User: The target is a C-type lectin from Pristionchus.

Target sequence: MQTLSLLAVLASVAAACEWGWEKYKGSCYRLQSRTNTWTIHNFECVYEGGTLASIKSEGENEFIRRLAHGRDVYIGGASFGYSWEWADHSSFYGYSNWADESESYPPRGKPCISMNSYGQWEAHCCANPPRAAVCVRRW

Starting nanobody, numbered sequentially: QVQLQESGGGLVQAGGSLRLSCAASGNIFGIGNMGWYRQAPGKEREFVAGIYGSVTAYADSVKGRFTISRDNAKNTVYLQMNSLKPEDTAVYYCAAVRSETREVYWGQGTQVTVSS

Here is the predicted structure of the unmutated complex.
Amino acid sequence: MQTLSLLAVLASVAAACEWGWEKYKGSCYRLQSRTNTWTIHNFECVYEGGTLASIKSEGENEFIRRLAHGRDVYIGGASFGYSWEWADHSSFYGYSNWADESESYPPRGKPCISMNSYGQWEAHCCANPPRAAVCVRRW
Amino acid sequence: QVQLQESGGGLVQAGGSLRLSCAASGNIFGIGNMGWYRQAPGKEREFVAGIYGSVTAYADSVKGRFTISRDNAKNTVYLQMNSLKPEDTAVYYCAAVRSETREVYWGQGTQVTVSS
Repeated sequence: MQTLSLLAVLASVAAACEWGWEKYKGSCYRLQSRTNTWTIHNFECVYEGGTLASIKSEGENEFIRRLAHGRDVYIGGASFGYSWEWADHSSFYGYSNWADESESYPPRGKPCISMNSYGQWEAHCCANPPRAAVCVRRW
Repeated sequence: QVQLQESGGGLVQAGGSLRLSCAASGNIFGIGNMGWYRQAPGKEREFVAGIYGSVTAYADSVKGRFTISRDNAKNTVYLQMNSLKPEDTAVYYCAAVRSETREVYWGQGTQVTVSS
């Protein structure tokens, strides 16, 4: 009689996302459907073991857009001066999908990023209006 | 390796104050995405207060009573807890996002007990 070790079974389960999370290329994503501020969503994502989503490719952007089901959602971009940063501290260099390319330089008074229903990024106030959000847990 | 160490917990009478510290070691920069969470007996862990760069946030239950702050030189985040209530009794945990791996790290927790 062959039995899988408990460690081997746990490794197989650990490769799948937990209930309520959706997998894309080795990461797990979750729509935080209740509307809230960017900052509260960030710390709720941290509680879940992740952050607000950083977006590194067109494919990842499209996946998140589809997960949002046509809603405007906060994503993990924020600024504290002259440049955007991701909440997971990964580099902001590379892929972007700004609706208005001038916002690639953070506008005054709009230090948080949301994604619209077309998958394009917009700079906004972090509190108004409150939005849904997308968390990511990287593997 | 990043490690988080909470300190400053203890027993205090209702109406009193405590200051919790969360000291980070290793490669965490001074702007870390860091927060405080708490877990009371028999309850789920809940968000208390967080700081990321220049922005802060508070759970409604602690607004006006708790203040989060950061000392970048010491790589430490503080939670000043004033006007404590018995409902604030919990183990308080800090968490931070590590820049190299984007993983969330948790401290071991510090007990806060508020007696009436």

All structures and effects discussed here are predictions, and none comes from a binding measurement.

What does G35P do in the nanobody's CDR1?

Advisor: The mutant ranks far worse. G35 only grazes the target's F43, and with proline the model cannot settle on a binding arrangement. Proline restricts the backbone and removes an amide hydrogen, so it may distort the strand beside the binding face. The starting design stays the baseline.

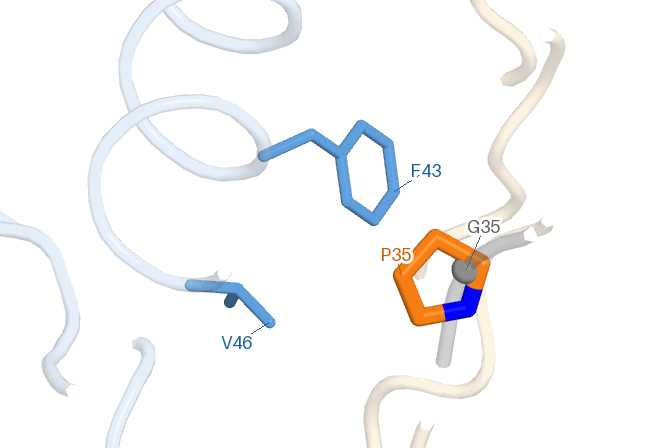
G35P near the target's F43 and V46, with the old side chain in gray, the new one in orange and target residues in blue. Only one of the repeated predictions is pictured each time, with dashes for its possible hydrogen bonds; the description keeps to bonds found in a majority of the models.

User: What about R98T in CDR3?

Advisor: Predicted affinity is essentially unchanged. The arginine brushes the target's D88, while threonine brushes D88 and H89, and the neighboring binder residue V97 gains a backbone hydrogen bond to H89. The long, charged side chain seems dispensable, but the mutation is not kept.

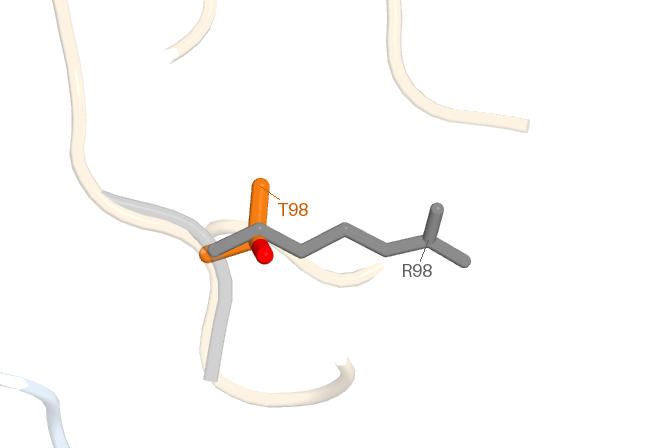
R98T, with no target residue close enough to be drawn.

User: How does A95Y, at the start of CDR3, fare?

Advisor: It is strongly disfavored by the calculation. A95 makes only marginal contact with the target's V46, and the tyrosine mutant has no reliable placement on the lectin. There is probably too little room for an aromatic ring, so alanine stays.

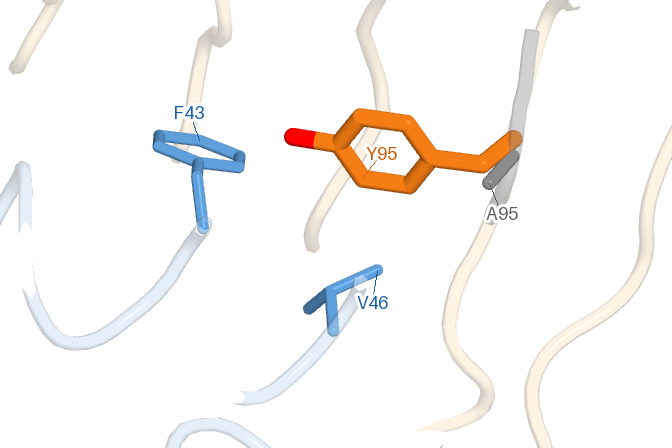
A95Y laid onto the baseline's pose, with the target's F43 and V46.

User: And I51K in CDR2?

Advisor: Predicted affinity is much lower, and the mutation is dropped. The binder's I51 hardly touches the target's F43, yet lysine leaves the complex uncertain. This position usually faces a nanobody's core, where a charge could unsettle the support for CDR2.

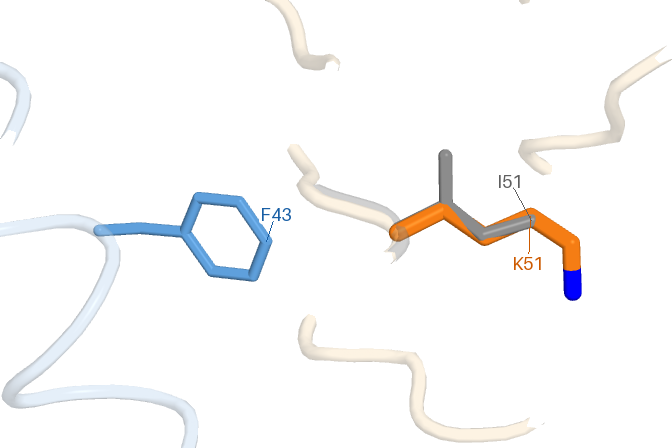
I51K superimposed on the baseline's pose, beside the target's F43.

User: What if G32Y in CDR1 is combined with S99N in CDR3?

Advisor: The pair ranks far worse and is discarded. Both original residues lie by the target's H89, with G32 skimming it and S99 resting against it. The mutant yields no dependable complex. Larger side chains might crowd that histidine, but neither mutation can be blamed individually.

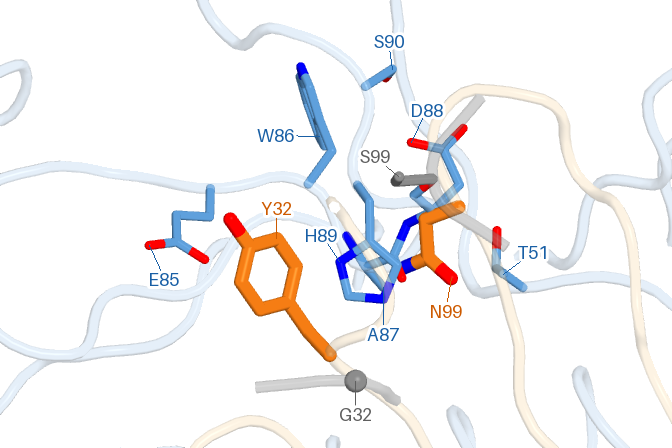
G32Y and S99N laid onto the baseline's pose, with target residues including T51, D88, H89 and S90.

User: What happens with I28T in CDR1?

Advisor: The calculation disfavors it heavily, so isoleucine remains. I28 has no persistent contact with the lectin, yet the threonine mutant cannot be placed with confidence. The contacts do not explain this, though an effect on the loop's shape is possible.

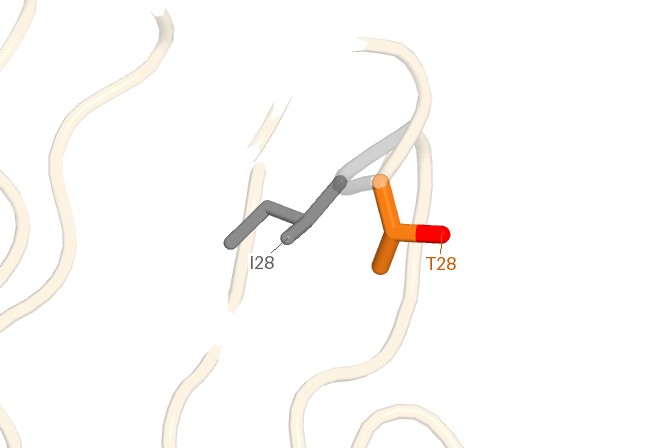
I28T overlaid on the baseline's pose, with no target residue near enough to show.

User: How about Y52H in CDR2 together with R102Y in CDR3?

Advisor: This mutant ranks much worse and is not kept. The binder's Y52 lies against the target's W38, F80, A87 and H89 and hydrogen-bonds to the backbone of W86. Its R102 sits on the target's D88, S90 and R138, despite sharing a charge with R138. With both replaced, no convincing arrangement emerges. Histidine may be too polar for the first patch, or tyrosine unsuited to the second, and this mutant cannot separate the two.

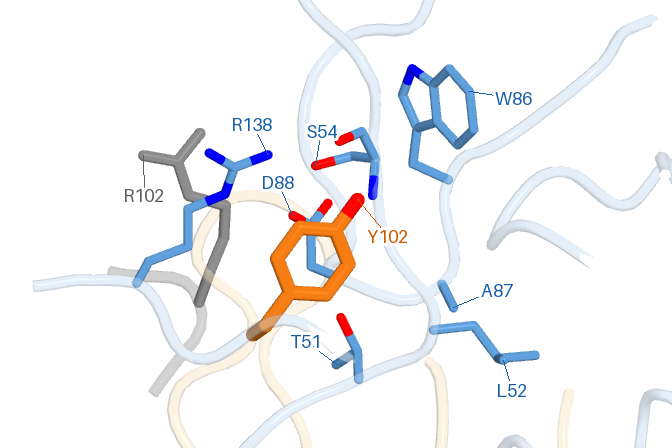
R102Y laid onto the baseline's pose, with target residues including T51, D88 and R138.

User: What does M34T do in CDR1?

Advisor: Predicted affinity is higher, and this mutant becomes the baseline. Methionine and threonine both just graze the target's F43, so their contacts do not account for the gain. Position 34 normally points into the nanobody, and a shorter, branched side chain may subtly adjust how CDR1 sits.

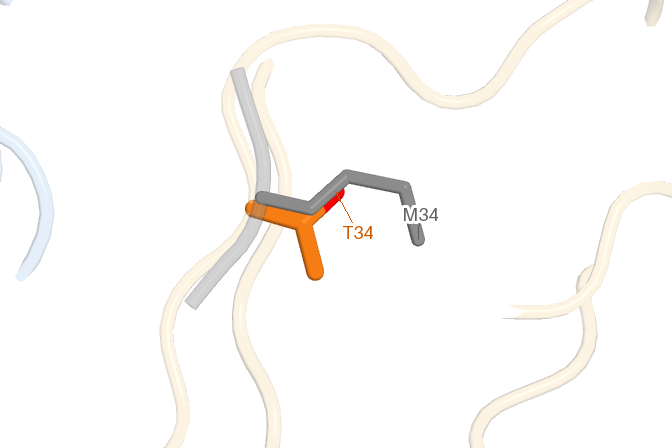
M34T, with no target residue within drawing range.

User: What does A95Y do with T34 in place?

Advisor: Again it ranks far worse. Alanine still touches the target's V46 only lightly, and tyrosine again leaves the binding mode unresolved. The same result in both backgrounds supports a lack of space at 95, and the baseline stands.

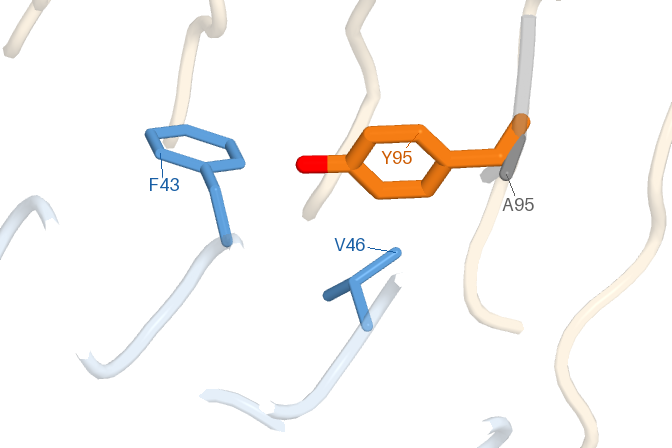
A95Y overlaid on the baseline's pose, next to the target's F43 and V46.

User: And R102N in CDR3?

Advisor: Predicted affinity is far lower, so arginine stays. In this baseline, R102 forms a salt bridge with the target's D88 and lies against S90 and R138, with the positive charges of K56 and R138 nearby. The asparagine mutant has no trustworthy placement. A short, neutral side chain would avoid the repulsion but lose the salt bridge and much of the reach, which apparently matter more.

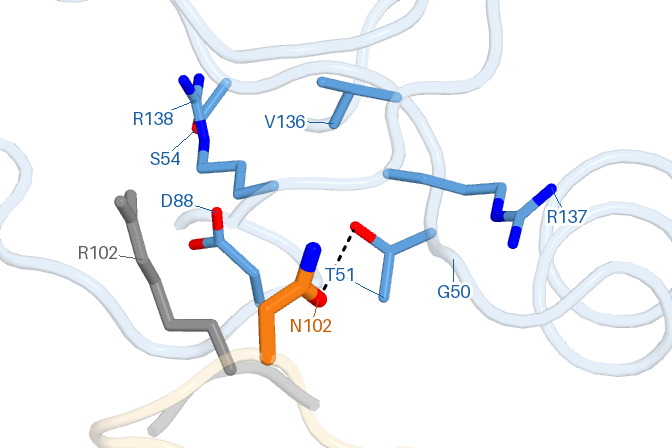
R102N with nearby target residues, including T51, D88 and R138.

User: What about S99A and R102N together?

Advisor: The combination is also strongly disfavored and is set aside. The binder's S99 rests on the target's H89 and its R102 pairs with D88, whereas the mutant gives no credible complex. R102N alone is enough for such a drop, so this says little about alanine at 99 except that it offers no rescue.

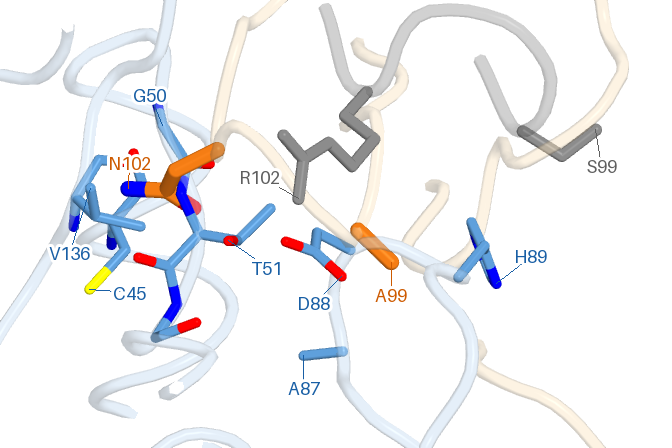
R102N and S99A laid onto the baseline's pose, with target residues including T51, D88 and H89.

User: How does Y52I fare when paired with R98T?

Advisor: It ranks far better, and both mutations join M34T in the baseline. Tyrosine at 52 contacts the target's W38, F80, A87 and H89 and hydrogen-bonds to the W86 backbone. Isoleucine gives up that bond and the H89 contact, keeps the others and adds F43. A compact, nonpolar side chain plausibly fits better among these aromatic rings.

The binder's R98 has no lasting target contact in the previous baseline, while T98 brushes D88 and H89, and the backbone hydrogen bond from the binder's V97 to H89 reappears. Because R98T alone is neutral in the starting design, Y52I is the likelier source of the gain, but it is not tested alone and the two may cooperate.

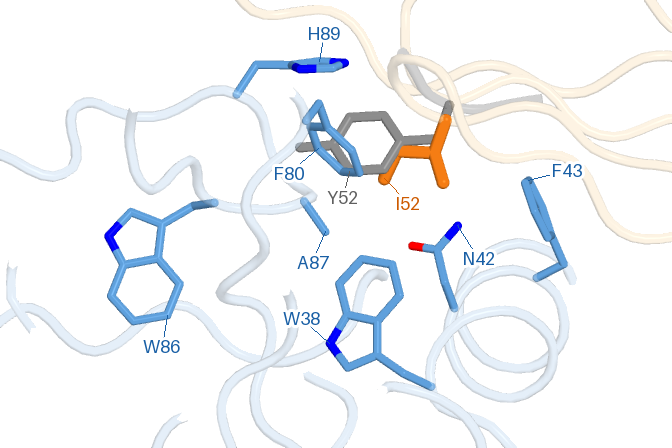
Y52I among target residues including W38, F43, F80, A87 and H89.

User: What happens with I52D?

Advisor: Predicted affinity is much lower, and isoleucine is retained. I52 nestles among the target's W38, F43, F80 and A87, while aspartate leaves no well-defined complex. Although similar in size, it would have to shed water and bury a negative charge against nonpolar groups, which is probably too costly.

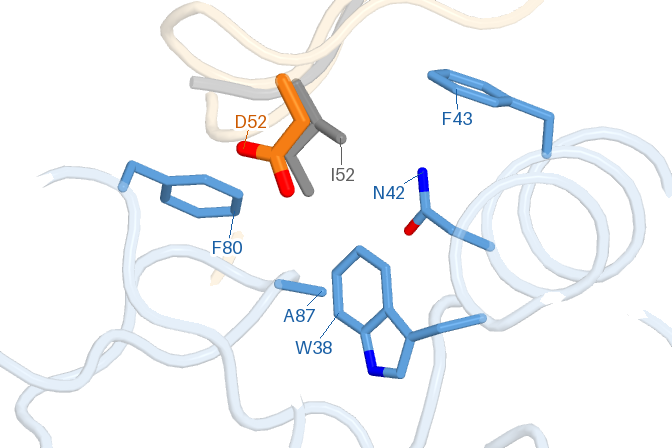
I52D superimposed on the baseline's pose, with the target's W38, N42, F43, F80 and A87.

User: And V55F in CDR2?

Advisor: This mutation is favored by the calculation and enters the baseline. Valine contacts the target's T39 and F80. Phenylalanine leaves T39, keeps F80 and extends to W38, A78, P111, C112 and C126, while the binder's A57 gains contact with the target's I40. The ring appears to cover a hydrophobic surface that valine is too short to reach.

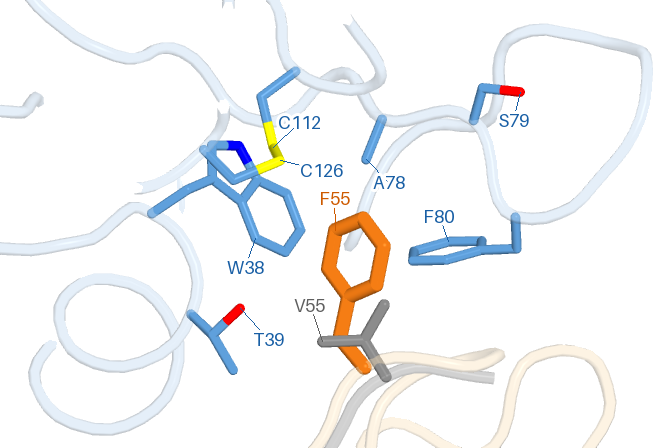
V55F with target residues including W38, A78, F80, C112 and C126.

User: What does G35Y do in combination with R102N?

Advisor: The mutant ranks far worse, leaving the baseline as it is. The binder's G35 skims the target's F43, and its R102 still bridges to D88 and contacts S90. After both mutations, the model is unsure where the nanobody sits. Tyrosine might crowd F43, but R102N is already damaging on its own, so the effect of G35Y is unknown.

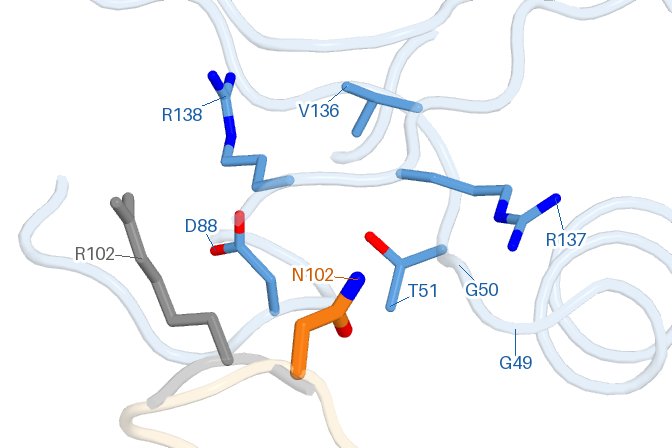
R102N with surrounding target residues, including T51, D88 and R138.

User: What about G50N in CDR2?

Advisor: The calculation strongly disfavors it, and glycine stays. The binder's G50 makes only glancing contact with the target's F43, and the asparagine mutant lacks a reliable binding mode. Having no side chain here probably leaves room for that ring, which asparagine would obstruct.

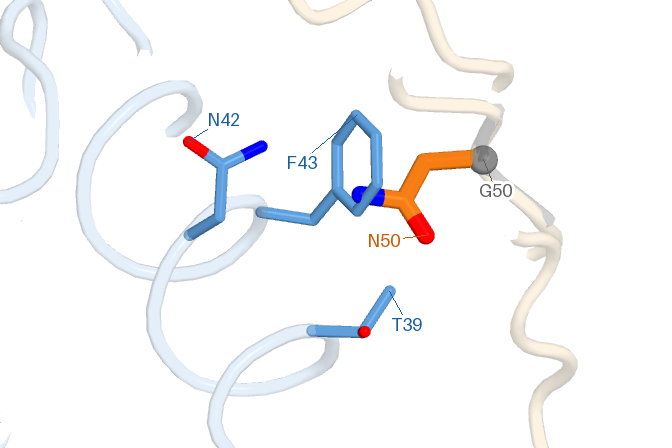
G50N laid onto the baseline's pose, with the target's T39, N42 and F43.

User: Which design is best overall, and what does this target want from a binder?

Advisor: The best design carries M34T, Y52I, V55F and R98T. It ranks far better than the starting nanobody, and its interface is predicted with confidence.

Final sequence: QVQLQESGGGLVQAGGSLRLSCAASGNIFGIGNTGWYRQAPGKEREFVAGIIGSFTAYADSVKGRFTISRDNAKNTVYLQMNSLKPEDTAVYYCAAVTSETREVYWGQGTQVTVSS

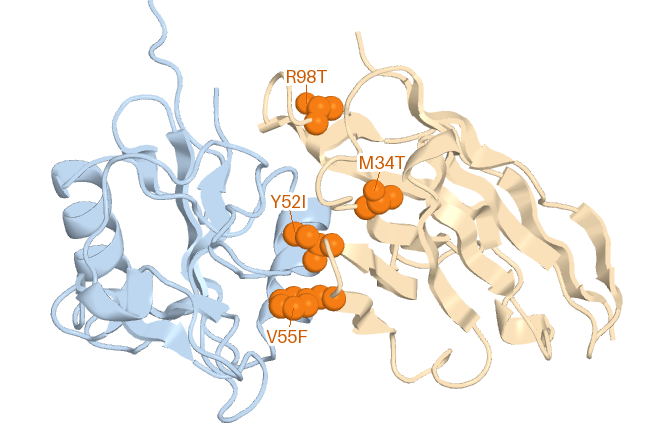
The whole final complex, with the target in pale blue, the binder in pale orange and the side chains that differ from the start as orange spheres.

The predictions favor nonpolar CDR2 side chains against the lectin's aromatic patch: a compact isoleucine at 52 among W38, F43 and F80, and a larger phenylalanine at 55 reaching toward P111, C112 and C126. In CDR3 they favor a long, positive arginine at 102 for the target's D88, even with like charges nearby. Threonine is preferred to methionine at 34 for unclear reasons, and either threonine or arginine serves at 98.

Other modelled contacts come from positions that are never varied, so their preferences are untested. The binder's Y37, R45 and W106 gather on the target's Y47, and its F47 covers the target's I40 and F43. The binder's N33 hydrogen-bonds to the target's N42 and A87 backbone, while V97 meets the target's T51 and H89, and V104 meets V46, G49 and G50.

On the binder, the predictions argue against aspartate at 52, lysine at 51, asparagine at 102 and threonine at 28. They also disfavor proline at 35, asparagine at 50 and tyrosine at 95, where the original small residues hardly touch the target but seem to leave the room that its F43 and V46 need.